Biochemist: The target's only cysteine sits on a helix in the middle of this site, between a pair of valines and an arginine. The protein is a MarR family transcriptional regulator from Methanobrevibacter.

Its sequence: MVEKNWKDDRIVLTPINLYMEYILLSYNNFLKEKLDDVSITYGELTYIYNIKYYPSISQRELAETLFVSEANVAKMIKKLVDKGLVKKQKDENNKSRNILTLTDKGEDVFVKINVLTCGWERKITKDLSNDDLFDLKEKLYHLTHESADL

The starting 72-residue minibinder: MLMYYKGPENMSKAGRKRHLPYFLENNEALKAAEERLENSDIPVTEEEIEFIKELMEKVSEAIEKILEEEKQ

Predicted starting complex, target first:
């Protein structure tokens, strides 16, 4: 297992994307049963988060944000609408644009998963101080924006 | 949106003061989360509700501690 074989030089030489991949795989595994309880997939959760974060986001804007095709977005949004988690409506100022919001049920799902995510973060950061954690989040925020600008 | 929080004892005094706005916002978000989930039709366990209450207690402790430190 990775932890058993790592040396100090591997800490520095391991690329950032590999760290991120291992953490996301662990998060996905932690959430698996909880997502089944509310009948959504991890992919659907990603859409729910982005719709919550960007109020009135359109399907085109969501495709741009997630680096996926508009066809894939449309397919995923249809699933979320059929599950009663998301609603579409036309933008009153631009009728060619559909905007997306969470339903009350979608909000409930978001809130539940967000609470569970807090629990997961507490577990994996147990040996970090809050000051170290906040510093880490500031650095991740910076990297996220630098990455998006490429 | 709920913000992750570990508690005030994991911060320096300067860190607690600098992050007071986040503690206040998180306190309101946690209250809203508890009300929403207690009244929700989706599956929510008692353990999940209790976890929200534990986070609220930690946030309240942080706010109280900062307010006491400001008096000195």
């Amino acid at each position: 297992m990775v932890e058993k074989n790592w040396k100090d030089d591997r800490i520095v030489l391991t690329p950032i994307n590999l760290y991120m991949e291992y953490i996301l795989l662990s998060y996905n595994n932690f959430l698996k049963e909880k997502l089944d309880d509310v009948s959504i997939t991890y992919g659907e959760l990603t859409y729910i988060y982005n719709i919550k974060y960007y109020p009135s986001i359109s399907q085109r804007e969501l495709a741009e944000t997630l680096f996926v095709s508009e066809a894939n977005v449309a397919k995923m949004i249809k699933k979320l609408v059929d599950k009663g988690l998301v609603k579409k409506q036309k933008d009153e100022n631009n009728k060619s644009r559909n905007i997306l919001t969470l339903t009350d049920k979608g909000e409930d799902v978001f809130v539940k998963i967000n609470v569970l995510t807090c629990g997961w973060e507490r577990k994996i950061t147990k040996d970090l101080s809050n000051d170290d954690l906040f510093d880490l989040k500031e650095k991740l925020y910076h990297l996220t924006h630098e990455s998006a600008d490429l | 949106m709920l913000m992750y929080y570990k508690g005030p004892e994991n911060m320096s005094k300067a860190g607690r003061k600098r992050h007071l706005p986040y503690f206040l916002e998180n306190n309101e978000a946690l209250k809203a989360a508890e009300e929403r989930l207690e009244n929700s039709d989706i599956p929510v366990t008692e353990e999940e509700i209790e976890f929200i209450k534990e986070l609220m207690e930690k946030v309240s402790e942080a706010i109280e501690k900062i307010l006491e430190e400001e008096k000195q």

How do they meet?

Structural biologist: The binder's opening loop runs past that cysteine, C118, toward target N130 and F134. Its two helices and their connecting loop cover the target helix from D104 to R122. All the structures and outcomes we discuss are computed predictions rather than measurements.

Biochemist: What comes of L37I in helix 1 with E48R in helix 2?

Structural biologist: The pair scores far below the start, and the binder cannot be placed reliably. Binder L37 originally rests on target V111 and K112, while E48 forms salt bridges with target K34 and K112. Arginine would plausibly repel those lysines, though the branching of isoleucine could matter too.

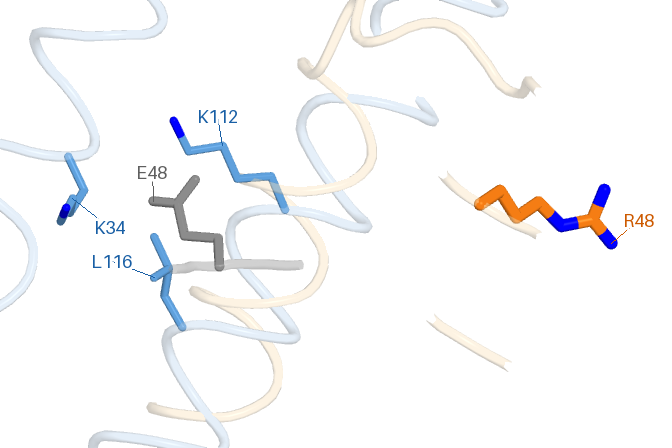
E48R laid onto the earlier pose near target K34, K112 and L116, with the old side chain gray, the new one orange and target residues blue. These views use one predicted model apiece and draw its polar contacts as dashes; a bond that most other predictions lack is treated as absent in the text.

Biochemist: And N10Y in the opening loop with R36N in helix 1?

Structural biologist: That variant is expected to hurt. Binder position 10 keeps its backbone hydrogen bond to target N130. R36, however, has a salt bridge to target D108 and reaches D104, E107 and V111, whereas the short, neutral asparagine only grazes D108. That seems the likelier cost.

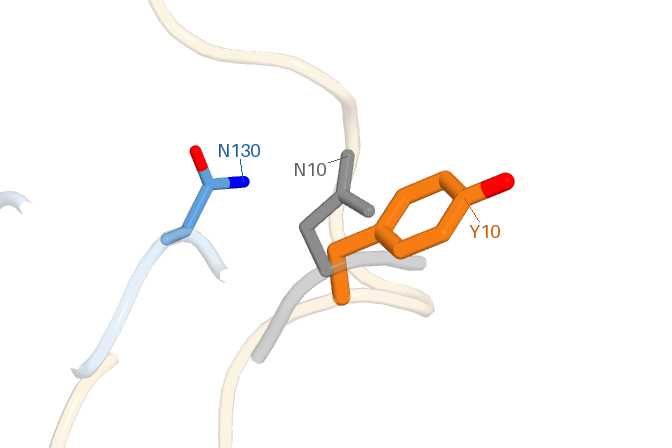
N10Y beside target N130.

Biochemist: How about M11S in the opening loop with L37M?

Structural biologist: The calculation strongly disfavors it and finds no dependable arrangement. Binder M11 lies against target N130 and F134, a surface serine is probably too small and polar to cover. Flexible methionine might also fit target V111 less snugly than leucine.

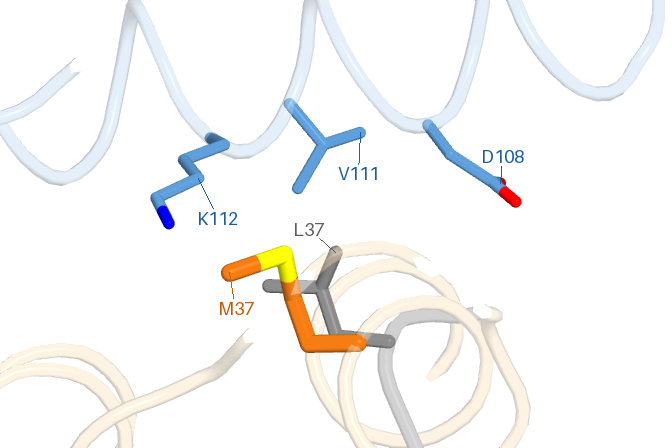
L37M with target D108, V111 and K112.

Biochemist: What about N10D, with H19Q in helix 1?

Structural biologist: It scores about level, so the start remains the working design. Aspartate preserves the backbone bond to target N130, which needs no particular side chain, and glutamine takes over histidine's contact with target F134.

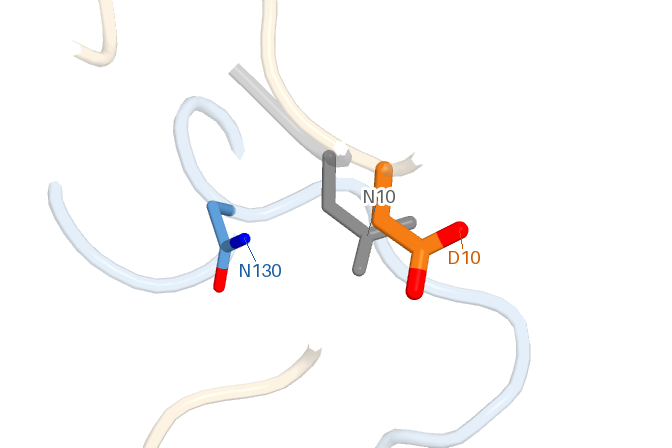
N10D next to target N130.

Biochemist: Suppose we take I42Q in the connecting loop and F51L in helix 2.

Structural biologist: This scores below the working design. Binder I42 touches target D108, V109 and K112; glutamine retains only D108. The F51 ring spans target V115, C118, G119 and R122; leucine retains only C118 and R122. Either loss of nonpolar coverage could be responsible.

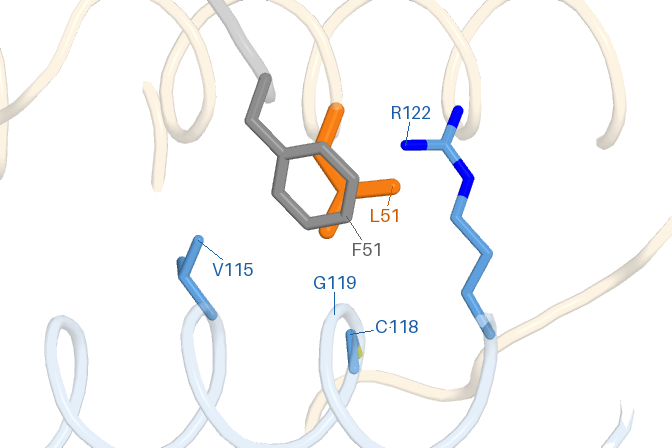
F51L against target V115, C118, G119 and R122.

Biochemist: And K6H in the opening loop with I52L in helix 2?

Structural biologist: These are expected to help, and both enter the working design. Lysine bonds to the backbone of target T125 and L128. Histidine keeps the T125 backbone bond, adds one to that threonine's side chain, and bonds to target N130 through its own backbone. Position 52 stays on target V115, while binder L55 gains contact with C118. The credit could belong to either change.

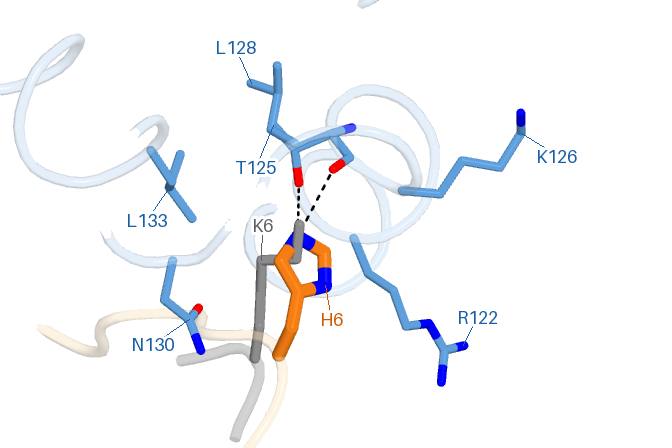
K6H among target T125, L128, N130 and L133.

Biochemist: What happens with M1Q at the binder's tip, plus F51L and L52D?

Structural biologist: The variant falls far below the working design. Glutamine gives up methionine's contacts with target Y53 and F110, and leucine 51 shifts onto target L116 and G119. Aspartate puts a charge against nonpolar target V115, probably shedding water with little in return. Binder H6 also loses contacts with target T125.

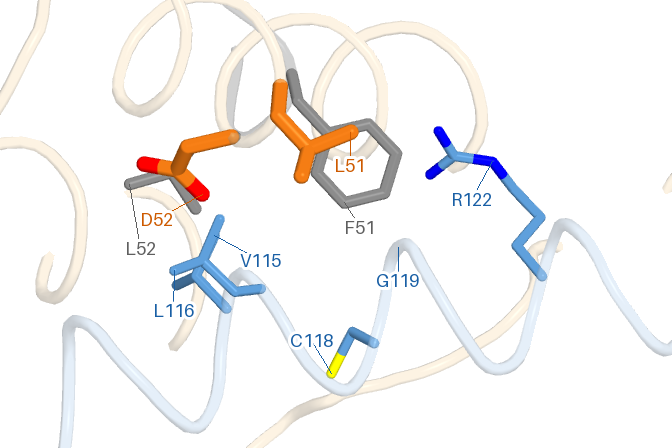
F51L and L52D with target V115, L116, C118, G119 and R122.

Biochemist: How do the loop changes S12K and P43K fare?

Structural biologist: They are expected to hurt badly, leaving the binder's placement uncertain. Beforehand, S12 brushes target D131 and the P43 backbone bonds to target K112. Replacing proline may loosen that loop and bring like charges together, but that is conjecture.

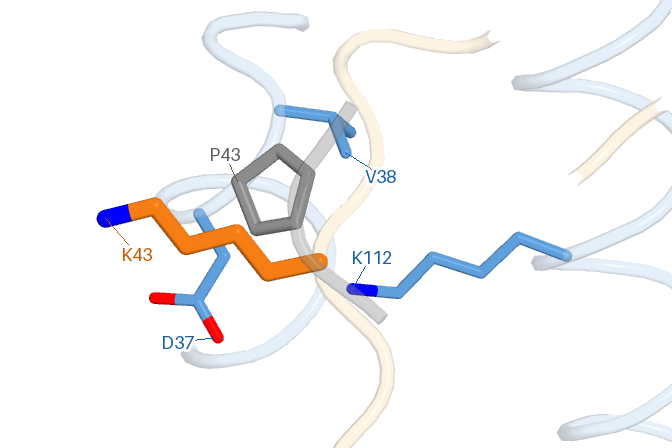
P43K laid onto the earlier pose near target D37, V38 and K112.

Biochemist: And M3Y with Y4D, in the opening loop?

Structural biologist: The calculation disfavors them. Binder M3 lies on target F134, and Y4 across target C118, E121 and R122. The new tyrosine only skims C118, and the aspartate hardly reaches R122. An opposite charge near that arginine apparently cannot make up for the lost packing.

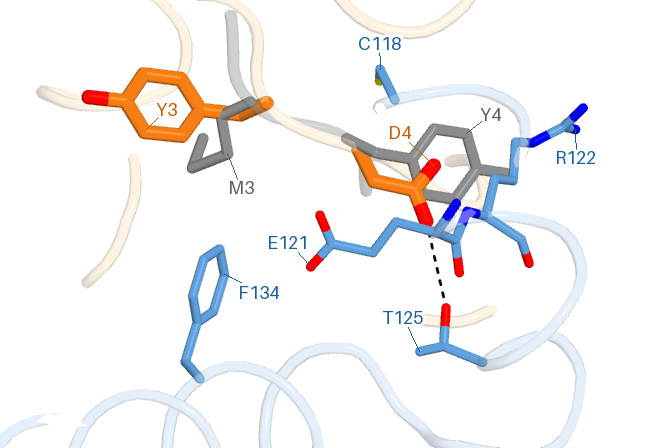
Y4D and M3Y with target C118, E121, R122 and F134.

Biochemist: What does M11P with E48A do?

Structural biologist: It scores far lower, with no trustworthy pose. Alanine cannot keep binder E48's salt bridge to target K112. Proline restricts the loop's backbone and lacks methionine's reach toward target F134. Two separate patches are probably disturbed at once.

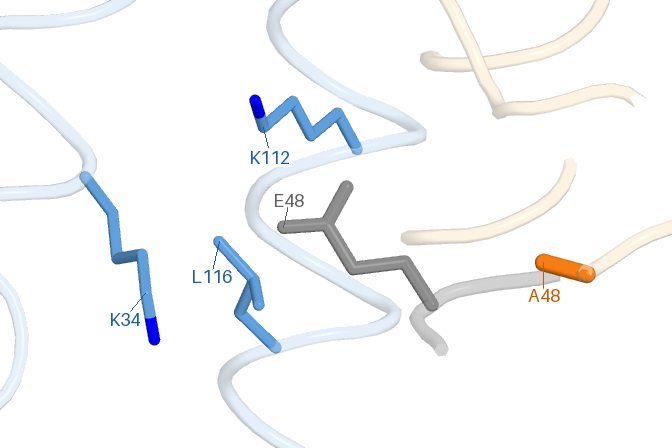
E48A laid onto the earlier pose near target K34, K112 and L116.

Biochemist: Take A33Y in helix 1 together with F51A.

Structural biologist: That is heavily disfavored. Tyrosine turns a faint touch on target V111 into contact with D108, V111 and K112. Alanine 51, though, leaves the patch around target G119 uncovered, and binder M1 and Y4 lose contacts too. Removing the ring seems to outweigh the gain.

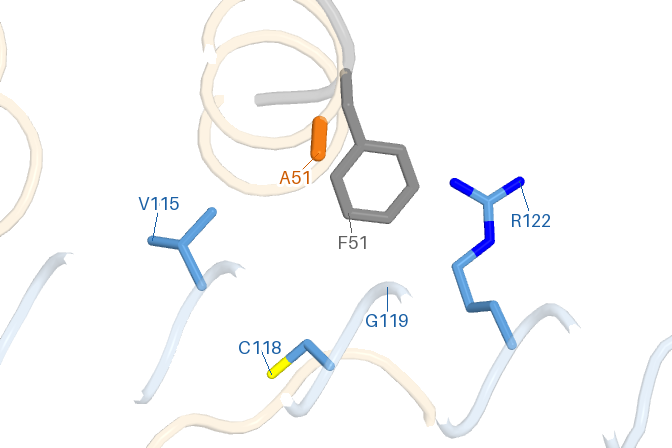
F51A facing target V115, C118, G119 and R122.

Biochemist: What about H19R with L37A?

Structural biologist: It comes in below the working design. Arginine stays on target F134 and adds salt bridges to D131, D135 and E138. But alanine surrenders most of leucine's packing on target V111 and K112, and binder E48 and F51 each lose a contact. Exposed salt bridges compete with water and may not repay those losses.

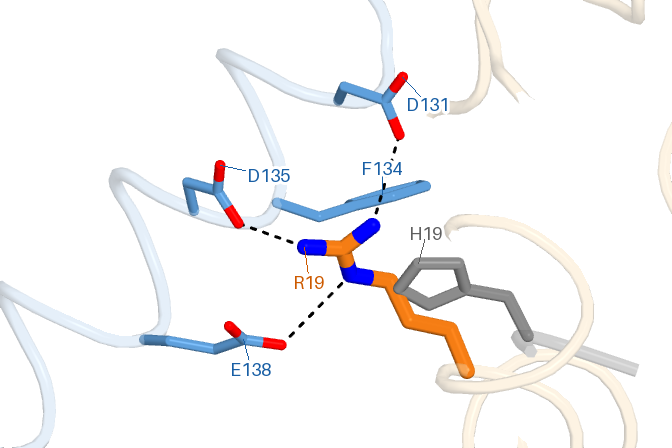
H19R with target D131, F134, D135 and E138.

Biochemist: And M11V and H19L, with E54K in helix 2?

Structural biologist: The combination is expected to hurt. Leucine 19 still meets target F134, but valine 11 falls short of it, keeping only N130. Lysine forfeits binder E54's salt bridge to target R122. Lost reach and reversed charge are both plausible causes.

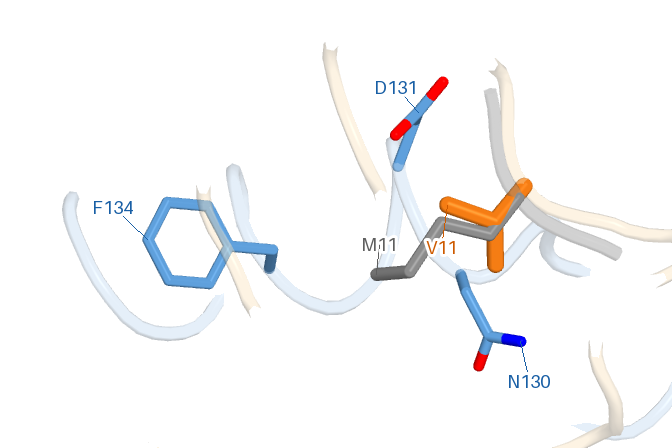
M11V near target N130, D131 and F134.

Biochemist: How about Y5V in the opening loop, H19Y, and A62I in helix 2?

Structural biologist: The calculation favors this variant, which becomes the working design. Tyrosine 19 keeps a ring against target F134 and adds a hydrogen bond to E138, which also gains a salt bridge from binder R18. Valine 5 retains target F134 but leaves N130, which isoleucine 62 now just brushes. The bonds to E138 are an appealing explanation, although no change is isolated.

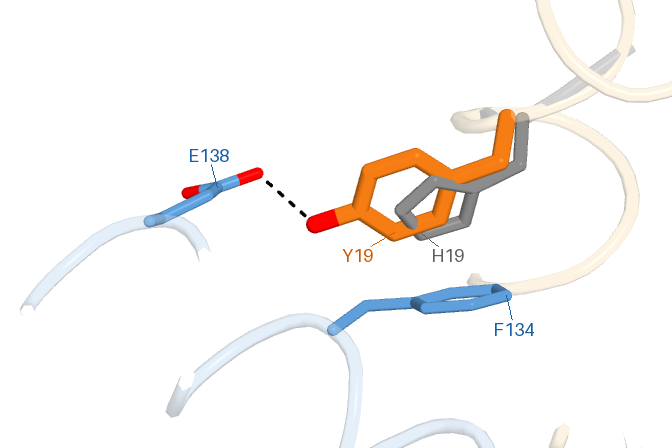
H19Y beside target F134 and E138.

Biochemist: What of D41I in the connecting loop with F51W?

Structural biologist: It scores below the working design, and the contacts hardly explain why. Position 41 grazes target D108 either way. Tryptophan covers the same residues as phenylalanine and adds a bond to the target V115 backbone. Binder L2 does lose its backbone bond to target N114, perhaps through crowding.

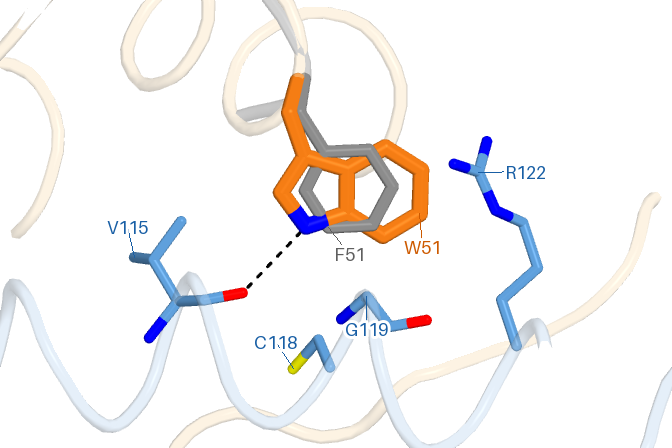
F51W against target V115, C118, G119 and R122.

Biochemist: And N27S in helix 1 with K58D in helix 2?

Structural biologist: This pair scores above the working design and is carried forward. Position 27 has no lasting target contact before or after. Neither has lysine 58, and aspartate there only just reaches target R122. Swapping positive for negative near that arginine may help, but the contacts offer little evidence.

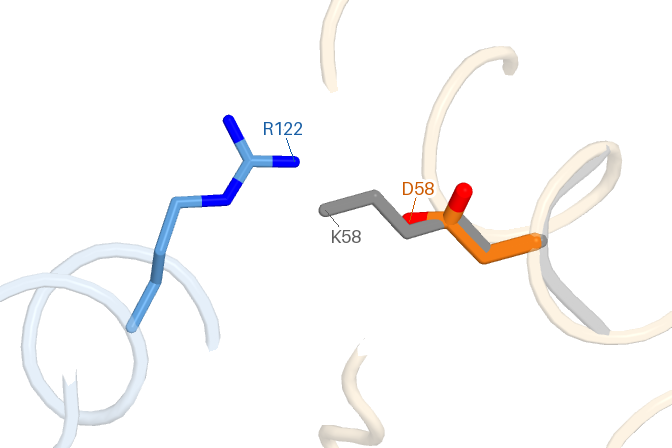
K58D near target R122.

Biochemist: What follows from Y4A, M11F and E48D?

Structural biologist: Together they are disfavored. Phenylalanine 11 adds target D131 to methionine's contacts, but alanine 4 loses target R122. Aspartate 48 keeps the charge yet loses the salt bridges to target K34 and K112, suggesting that glutamate's extra length matters.

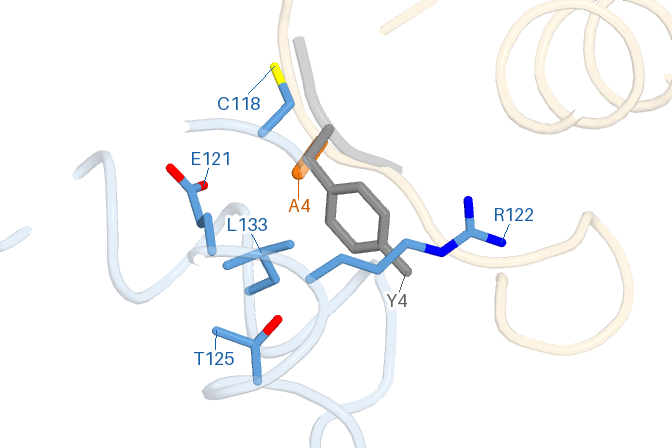
Y4A with target C118, E121 and R122.

Biochemist: And L2Y in the opening loop, with R36E and F51M?

Structural biologist: Those are expected to hurt a great deal. Tyrosine adds target C118 to leucine's contacts with N114 and V115. Glutamate 36, however, trades salt bridges with target D104 and D108 for a like charge beside D108. Methionine 51 slides onto target L116 and G119, leaving V115, C118 and R122. Repulsion and poorer packing probably combine.

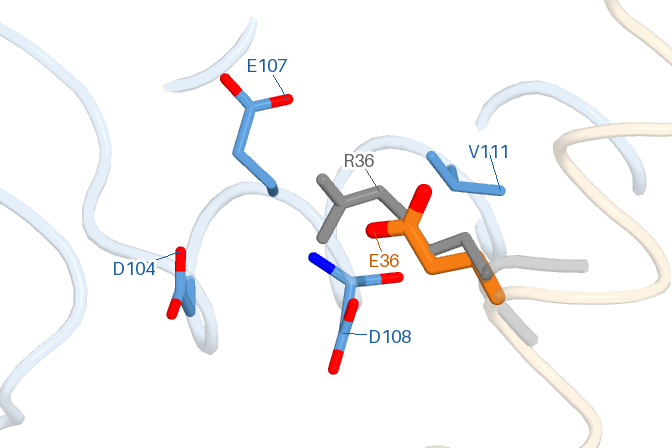
R36E among target D104, E107, D108 and V111.

Biochemist: Which design comes out best overall?

Structural biologist: The one carrying Y5V, K6H, H19Y, N27S, I52L, K58D and A62I. It scores far above the start, and its interface is predicted with confidence.

Its sequence: MLMYVHGPENMSKAGRKRYLPYFLENSEALKAAEERLENSDIPVTEEEIEFLKELMEDVSEIIEKILEEEKQ

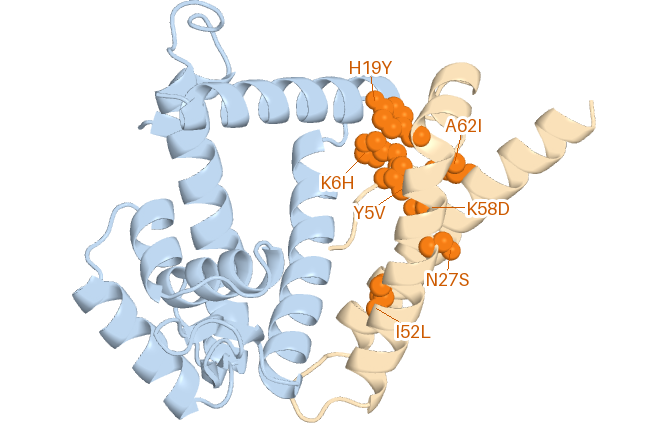
The whole final complex, with the target pale blue, the binder pale orange and side chains that differ from the start as orange spheres.

Biochemist: So what does this target want from a binder?

Structural biologist: The predictions favor nonpolar coverage bordered by matching charges, though the changes come in groups, so each preference is an inference. At the center they favor phenylalanine at binder position 51, lying over target G119, where the absent side chain leaves room for a ring. Every variant replacing it scores lower, even with tryptophan. Around it, they favor binder Y4 across target C118 and R122, and hydrophobic L37, I42 and L52 along the stretch from target V109 to V115.

At the far end, binder H6 bonds to target T125, the loop backbone holds target N130, and binder M11 and Y19 cover target F134, with the tyrosine also bonding to E138.

For charge, the favored pattern is binder R36 facing target D104 and D108, binder E48 reaching target K34 and K112, and acidic binder positions 54 and 58 near target R122. The predictions argue against shortening or reversing the charged side chains at 36 and 48, placing a charge on target V115, or giving up established packing for extra contacts elsewhere.